Scientist: The target is a carbonic anhydrase from Actinomycetota, and the chain given may be just one domain of it. The binder is a minibinder of 63 residues.
Target sequence: MVVVFEELLQGNKEYCQSFDLGSLDAKAKKGLGLVTCIDTRIEPLTMLGIAPGDAKILRNAGGRVTQDVERSLVLATTFLGVKYIVVMHHSQCALANSSDEKVRSDLNESQLAATKDWEFLTMPDPMEALRQDVARLRAFDGLKGSIDIEGWLYNVRSGQIDRVIPFDQDTN
Starting binder: MIDLEPKRDEDWGFWLRLLLAAMDRFPEDAEAYRRLYNSIAGSGEVSDEDFREAVEVYRRLYA

In silico complex, binder last:
Amino acid sequence: MVVVFEELLQGNKEYCQSFDLGSLDAKAKKGLGLVTCIDTRIEPLTMLGIAPGDAKILRNAGGRVTQDVERSLVLATTFLGVKYIVVMHHSQCALANSSDEKVRSDLNESQLAATKDWEFLTMPDPMEALRQDVARLRAFDGLKGSIDIEGWLYNVRSGQIDRVIPFDQDTN
Amino acid sequence: MIDLEPKRDEDWGFWLRLLLAAMDRFPEDAEAYRRLYNSIAGSGEVSDEDFREAVEVYRRLYA
Repeated sequence: MVVVFEELLQGNKEYCQSFDLGSLDAKAKKGLGLVTCIDTRIEPLTMLGIAPGDAKILRNAGGRVTQDVERSLVLATTFLGVKYIVVMHHSQCALANSSDEKVRSDLNESQLAATKDWEFLTMPDPMEALRQDVARLRAFDGLKGSIDIEGWLYNVRSGQIDRVIPFDQDTN
Repeated sequence: MIDLEPKRDEDWGFWLRLLLAAMDRFPEDAEAYRRLYNSIAGSGEVSDEDFREAVEVYRRLYA
């Protein structure tokens, strides 16, 4: 009987045969910090034409800016070479046009008990959610340096990115 | 002149940028444009109904 974890480890053995990334350090060579969704249709490096070592990729359900995203970006801008940040949401997101109540209606009793008082960060208004996430980071004083922050939308149907909230060089 | 009107097969990002511009230009109607934006952004395509509405937004901005 083949166990799923054994199949993954076999894939890793094959990966090691041609591995050539051992000289990379921990810094983001292209200075990018990307916050995006865990959606399996997103391949962050390939879709941007960049390579391992080029960017810091943060992922959570919905691609939302949370306290833990902020914590990670403090470290990434301070120690890990991040110079600019993109928050990227996507089309056909499971949390879009939904609500925390709708999410809870699909949970069983054990799940409901375990997540009592949680916010699931659903996006009843997806445009507003992206706007709020970008605004939160732009207002957050914990990032090292003057960090350009943009909001993008990725179309999972076509692979296209649109710069919904570009960095504006205007006066704040 | 209507001969330069966008066709249904304009890319998805064109429609999103159009609606953002409409929200800025006509803030009194921004809620309606936001709902159309969210429909197009959320589906990843432009339905027949959304296309008809979006063309009217284009006409309001540029005609």
Where does the binder sit?

Colleague: On a patch built from three kinds of structure. A helical stretch of the target supplies Pro126, Met127 and Glu128. Strands supply Leu153, Tyr154, Asn155, Gln160, Asp162, Arg163 and Val164. Loops add Ser91, Gln92, Ala96, Asn97, Asp125 and Arg157. So the site mixes greasy surface, acidic spots and exposed polar groups. The binder meets it mainly with its second and third helices and the loop that follows. Both the structures and the effects on binding are computed, and no experiment has tested them.

Scientist: The starting design is the incumbent, then. Take a double replacement in its helix 2: Gly13 to Tyr with Leu20 to Ile. Gly13 only grazes the target's Asp162, while Leu20 rests against Met127 and Val164.

Colleague: The modelled interface stays level, so the incumbent is kept. Tyr13 now lies against Gln160 and Asp162, but Ile20 keeps only Met127. The added contact at one position may offset the loss at the other, though the pair can't be separated.

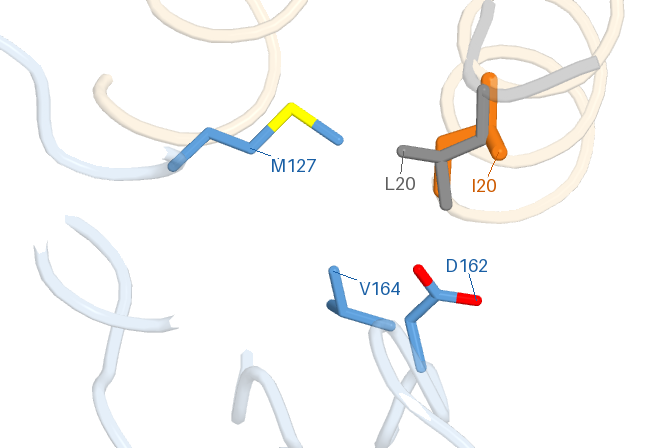
Close-up of Leu20 to Ile, with the old side chain gray, the new one orange, and the target's Met127, Asp162 and Val164 blue. These views use one predicted model apiece and draw its polar contacts as dashes; the text counts only contacts that most of the models share.

Scientist: Next, helix 3: Arg34 to Tyr and Ala41 to Trp. Arg34 forms a salt bridge with the target's Asp125 and also covers Met127. Ala41 just brushes Ser91 and Leu153.

Colleague: That variant deteriorates in the model, and the incumbent stays. Its placement is too uncertain to read new contacts. Tyr lacks the positive charge that Arg34 offers Asp125, which could explain the loss, but the much bulkier Trp41 could be responsible instead.

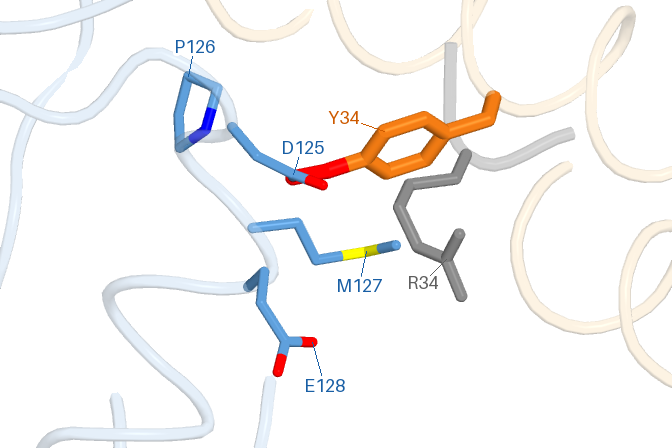
Close-up of Arg34 to Tyr beside the target's Asp125, Pro126, Met127 and Glu128.

Scientist: What about Trp12 to Leu together with Gly42 to Tyr? Trp12, in helix 2, spreads over the target's Leu153, Tyr154 and Asn155. Gly42, near the end of helix 3, pairs backbone to backbone with Gln92.

Colleague: Here too the modelled interface deteriorates, and the incumbent is unchanged. The new side chains have no dependable position. Leu is smaller than Trp and not aromatic, so it probably covers less of that strand surface. Tyr42 arrives in the same variant, however, so the blame can't be assigned.

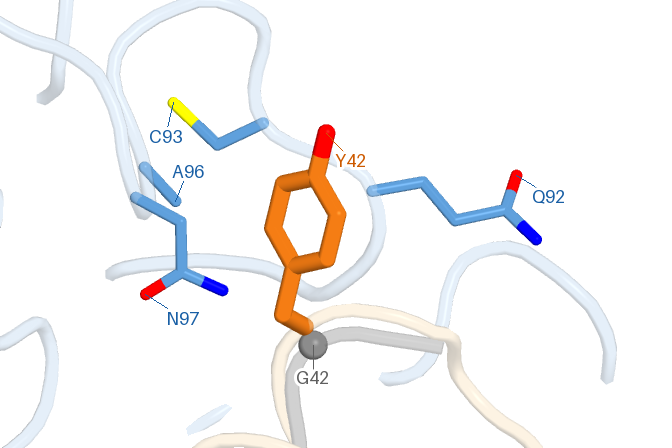
Close-up of Gly42 to Tyr with the target's Gln92, Cys93, Ala96 and Asn97.

Scientist: Consider a single replacement, Gly13 to Glu. The glycine has only that slight contact with Asp162.

Colleague: The modelled interface deteriorates, so Gly13 remains. No trustworthy contacts emerge for Glu13. A likely reason is charge: Glu is negative, and its nearest neighbour on the target, Asp162, is negative too.

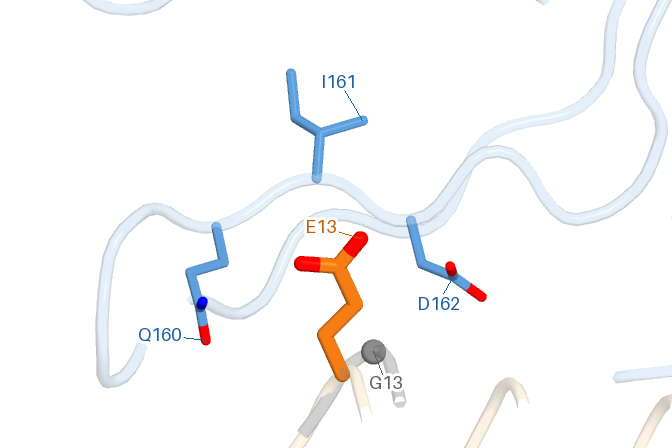
Close-up of Gly13 to Glu near the target's Gln160, Ile161 and Asp162.

Scientist: And Leu20 to Arg with Gly44 to Lys? Leu20 sits against Met127 and Val164. Gly44, in the loop after helix 3, uses its backbone to hydrogen-bond Asn155.

Colleague: Deterioration again in the prediction, and the incumbent holds. Neither new residue can be placed with confidence. Arg20 would bring charge to a spot where Leu met greasy side chains, a plausible cost. Lys44 could be just as much at fault.

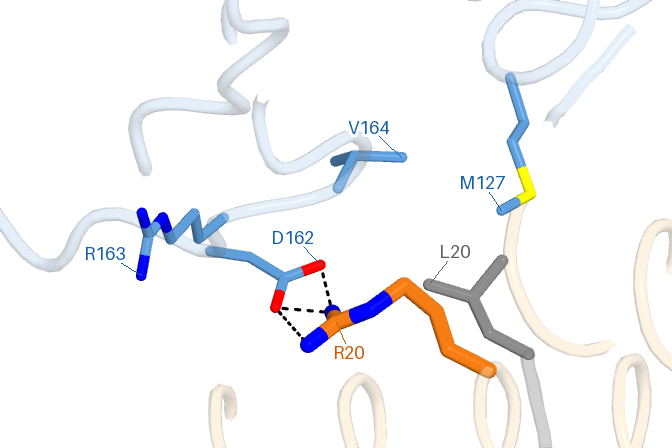
Close-up of Leu20 to Arg with the target's Met127, Asp162, Arg163 and Val164.

Scientist: Return to Gly42, this time with Thr as the only replacement. The glycine's contact is the backbone pairing with Gln92.

Colleague: The modelled interface improves, and this variant becomes the incumbent. Thr42 keeps the backbone pairing and adds a hydrogen bond to the target's Asn97. Elsewhere, the binder's Asp11 picks up a hydrogen bond to Gln160. A small polar side chain beside a polar loop residue probably helps.

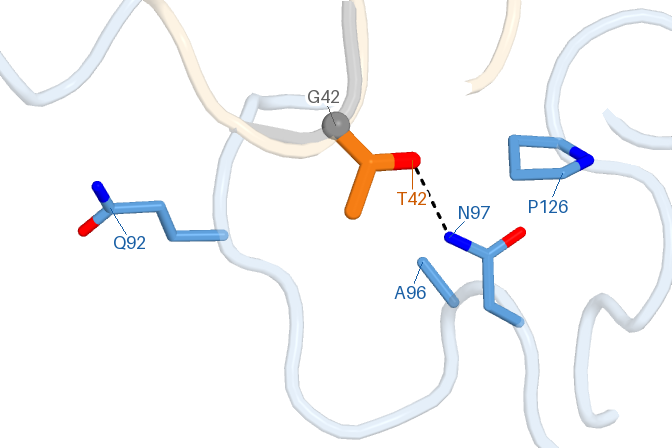
Close-up of Gly42 to Thr with the target's Gln92, Ala96, Asn97 and Pro126.

Scientist: With Thr42 in place, try its neighbours: Ser43 to Ala and Gly44 to Phe. Ser43 hydrogen-bonds Gln92 through its backbone, and Gly44 does the same with Asn155.

Colleague: The modelled interface deteriorates sharply, so both original residues stay. The binder no longer has a reliable pose. Ala43 is a modest change, and Phe44 puts a large ring where there was no side chain at all. Size at position 44 is the likelier problem, but this variant doesn't prove it.

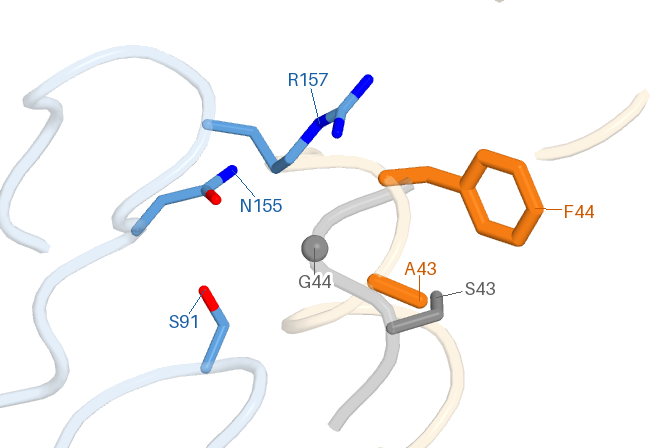
Close-up of Ser43 to Ala and Gly44 to Phe, laid onto the earlier design's pose, with the target's Ser91, Asn155 and Arg157.

Scientist: Then Trp12 to Tyr with Gly44 to His. Trp12 covers Leu153, Tyr154 and Asn155, and Gly44 still has its backbone bond to Asn155.

Colleague: Another sharp deterioration in the model; the incumbent survives. The contacts of Tyr12 and His44 can't be read reliably. Tyr is aromatic like Trp but smaller, so some coverage may be lost. His44 also adds bulk at the glycine, and the two effects remain tangled.

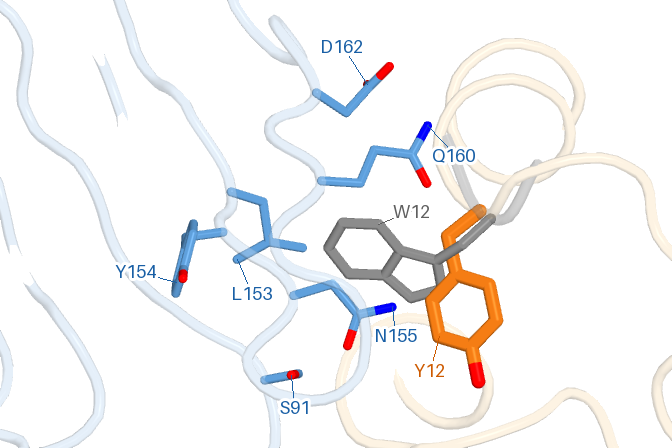
Close-up of Trp12 to Tyr, laid onto the earlier design's pose, with the target's Ser91, Leu153, Tyr154, Asn155, Gln160 and Asp162.

Scientist: What does Asn38 to Pro do in helix 3? The Asn side chain hydrogen-bonds both Asp125 and the backbone of Met127, and it lies against Pro126.

Colleague: The modelled interface deteriorates sharply, and Asn38 is retained. Pro38 has no dependable placement. Its side chain has no polar group, so it can't replace either of those hydrogen bonds. That is the probable reason, and here no second replacement confuses the picture.

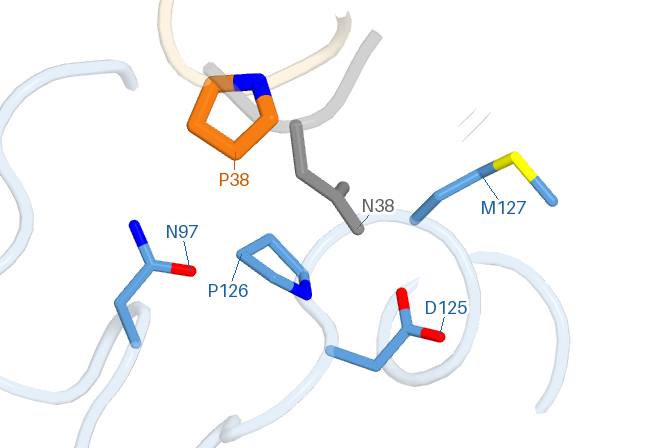
Close-up of Asn38 to Pro, laid onto the earlier design's pose, with the target's Asn97, Asp125, Pro126 and Met127.

Scientist: One turn of the helix away from Arg34 is Tyr37, which rests on the target's Met127. Suppose it becomes Leu.

Colleague: The modelled interface is essentially unchanged, so the incumbent keeps Tyr37. Leu37 still covers Met127. Around it, Asn38 and Ala41 gain contact with Met127 while Met23 and Arg34 lose theirs, and Thr42 reaches Pro126. Leu is also greasy, which may be enough for Met127.

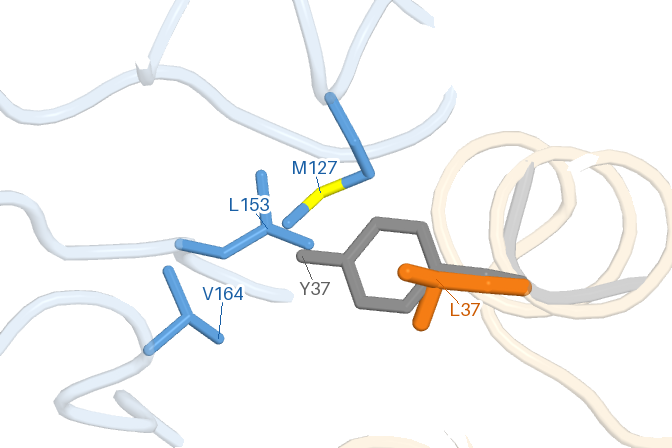
Close-up of Tyr37 to Leu with the target's Met127, Leu153 and Val164.

Scientist: Gly44 to Lys has appeared only alongside Arg20. What if it is the sole replacement, with the backbone bond to Asn155 at stake?

Colleague: The modelled interface deteriorates sharply, and Gly44 stays. Lys44 can't be positioned with any confidence. This isolates the position: a long side chain is costly here by itself, probably because there is little room for one. It doesn't settle whether Arg20 was harmful as well.

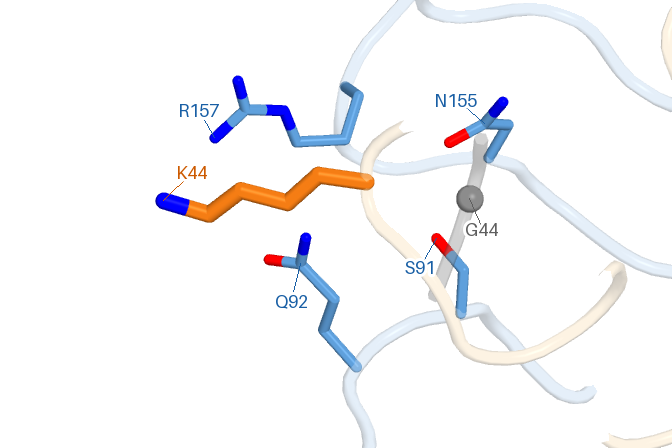
Close-up of Gly44 to Lys, laid onto the earlier design's pose, with the target's Ser91, Gln92, Asn155 and Arg157.

Scientist: Leu16, in helix 2, makes only light contact with the target's Leu153 and Asp162. How does Asn fare there?

Colleague: No real change in the modelled interface, so Leu16 is kept. Asn16 has the same light contacts. Nearby, Trp12 gains Asp162 but loses Tyr154, Asp11 leaves Gln160, and Thr42 meets Pro126. With so little contact at stake, swapping greasy for polar may simply matter little.

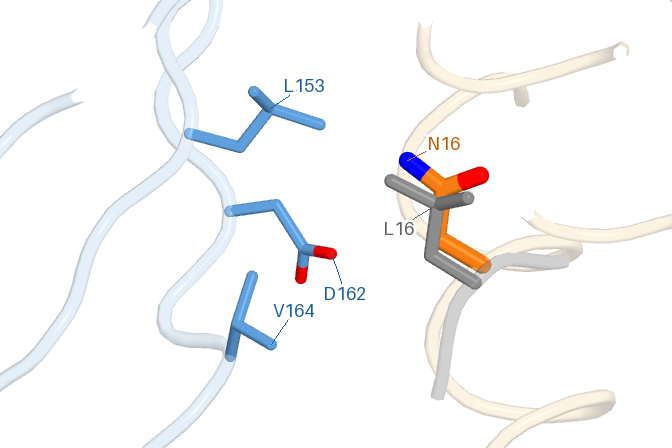
Close-up of Leu16 to Asn with the target's Leu153, Asp162 and Val164.

Scientist: Now a pair away from the core of the site: Asp9 to Glu in helix 1 and Arg59 to Glu in helix 4. Neither old residue has a lasting contact with the target.

Colleague: The modelled interface improves, and both replacements are carried forward. Glu9 comes only marginally near Gln160, and Glu59 touches nothing. The backbones of Glu10 and Trp12 now hydrogen-bond Gln160, while Asp11 loses its contacts there. That shift may contribute, but the contacts don't show which replacement matters.

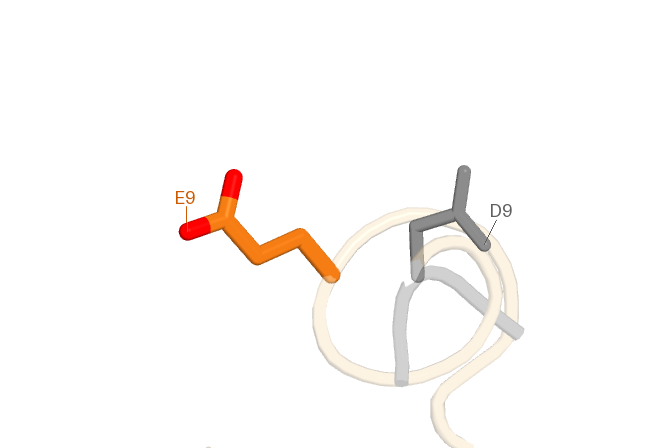
Close-up of Asp9 to Glu, with the old binder laid onto the new pose and no target residue close enough to be drawn.

Scientist: Another pair without target contacts: Pro6 to Lys in helix 1 and Asp24 to Glu in helix 2.

Colleague: This improves the modelled interface too, and the variant becomes the incumbent. Lys6 and Glu24 still don't touch the target, and no other contact changes. The contacts therefore offer no explanation, and the credit can't be divided between the two.

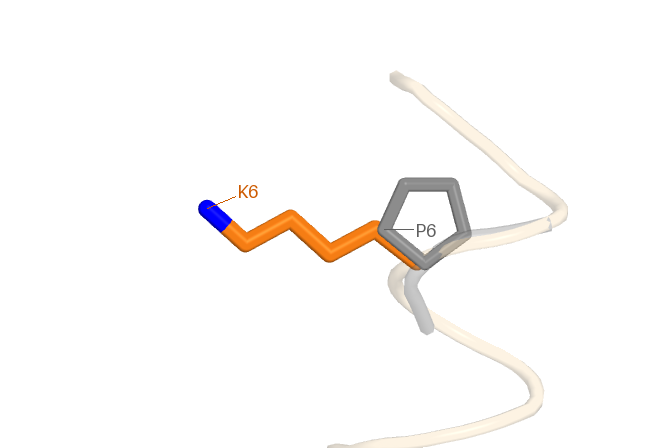
Close-up of Pro6 to Lys, with no target residue close enough to be drawn.

Scientist: Arg17, in helix 2, holds a salt bridge with the target's Asp162. Replace it with Gln, and that charge pairing goes.

Colleague: Even so, the modelled interface improves, and Gln17 is carried forward. Its side chain hydrogen-bonds Asp162, lies against it, and also hydrogen-bonds the backbone of Arg163. A neutral polar side chain that serves two partners may suit this spot better than a charge that serves one.

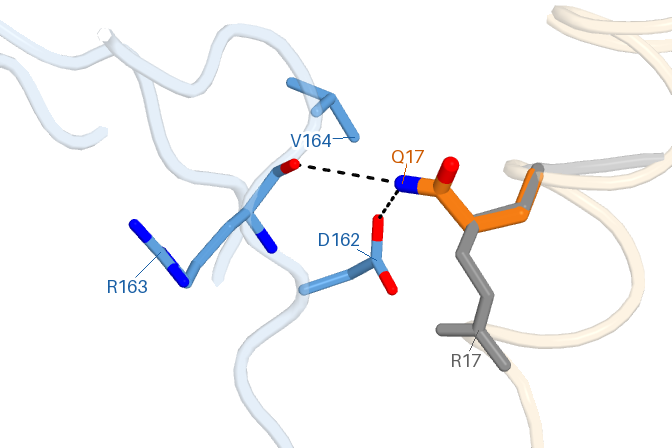
Close-up of Arg17 to Gln with the target's Asp162, Arg163 and Val164.

Scientist: In this incumbent Tyr37 covers Leu153 as well as Met127. Does Ile do as well?

Colleague: No, the modelled interface deteriorates, and Tyr37 stays. Ile37 keeps Met127 but gives up Leu153. Met23 and Arg34 also lose Met127, while Leu16 gains Asp162. The smaller, non-aromatic side chain probably reaches less of the surface. Leu37 was tolerated, but in an earlier incumbent whose Tyr37 had no listed contact with Leu153.

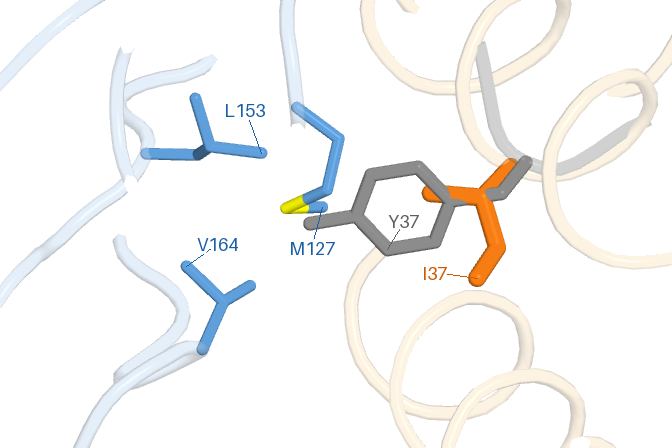
Close-up of Tyr37 to Ile with the target's Met127, Leu153 and Val164.

Scientist: Ala41 skims Ser91 and Leu153. Would Val, slightly larger, fill in more?

Colleague: It does, yet the modelled interface stays about even, so Ala41 remains. Val41 settles against Leu153, and Trp12 gains contact with Ser91. The extra greasy surface is perhaps too small to count.

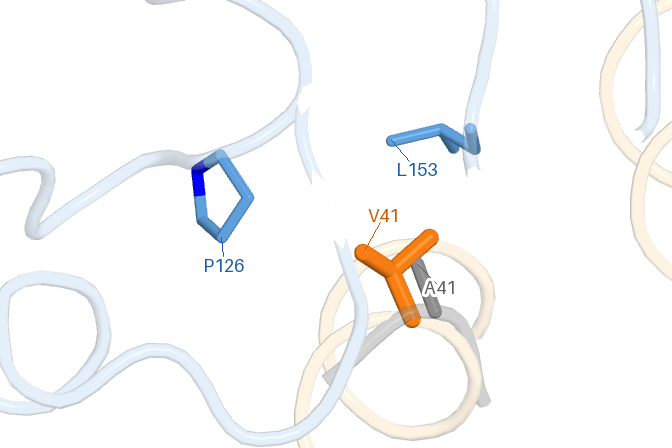
Close-up of Ala41 to Val with the target's Pro126 and Leu153.

Scientist: And Gly13 to Ala, the smallest side chain that could be added there? The glycine lightly touches Gln160 and Asp162.

Colleague: The modelled interface deteriorates, and Gly13 is kept. Oddly, contacts increase: Ala13 lies against both residues and its backbone hydrogen-bonds Gln160. Asp11 also bonds Gln160, Trp12 touches it, and Leu16 reaches Asp162. In exchange, Glu10 loses its backbone bond to Gln160 and Leu16 leaves Val164. The contacts don't clearly explain the decline.

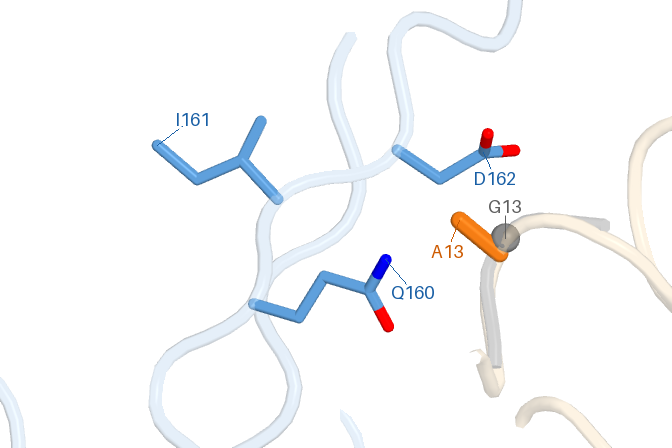
Close-up of Gly13 to Ala with the target's Gln160, Ile161 and Asp162.

Scientist: Which design comes out on top overall?

Colleague: The incumbent that gained Gln17. It also carries Lys6, Glu9, Glu24, Thr42 and Glu59, and its modelled interface is far better than that of the starting design.
Final binder: MIDLEKKREEDWGFWLQLLLAAMERFPEDAEAYRRLYNSIATSGEVSDEDFREAVEVYERLYA

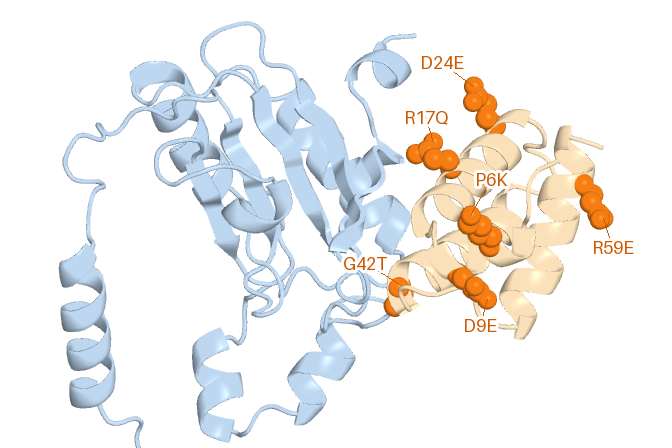
The whole final complex, with the target pale blue, the binder pale orange, and the side chains that differ from the start shown as orange spheres.

Scientist: So what does this target want from a binder?

Colleague: The predictions favor a polar anchor at position 38, where Asn bonds Asp125 and the Met127 backbone; Pro there is very costly. Position 34 seems to suit a positive charge, since Arg pairs with Asp125 and Glu128, but its only replacement came with Trp41.

For the greasy surface, Tyr37 covers Met127 and Leu153. Leu was tolerated there in one context, and Ile was worse in another. Met23 and Leu20 add greasy contact. Ile20 was tolerated alongside Tyr13, while Arg20 failed only in company with Lys44. Trp12 spans Leu153, Tyr154 and Asn155, and a broad aromatic looks sensible, though it was never replaced alone.

Near Asp162, a neutral polar side chain at 17 is favored, with Gln beating Arg. Keep 13 as Gly: Glu and Ala each do worse, and Tyr was merely neutral beside Ile20.

At the loop, keep Gly44. Lys alone is very costly, and the variants with Phe or His there also fall sharply. Ser43 and Thr42 meet Gln92 through their backbones. Thr42 improves on Gly, although its bond to Asn97 is absent from the final interface. Glu45 pairs with Arg157 and was never varied.

Positions 16 and 41 tolerate the modest changes tried. The gains from positions 6, 9, 24 and 59 came in pairs without a clear contact-based cause, so they're worth keeping here but don't make a general rule.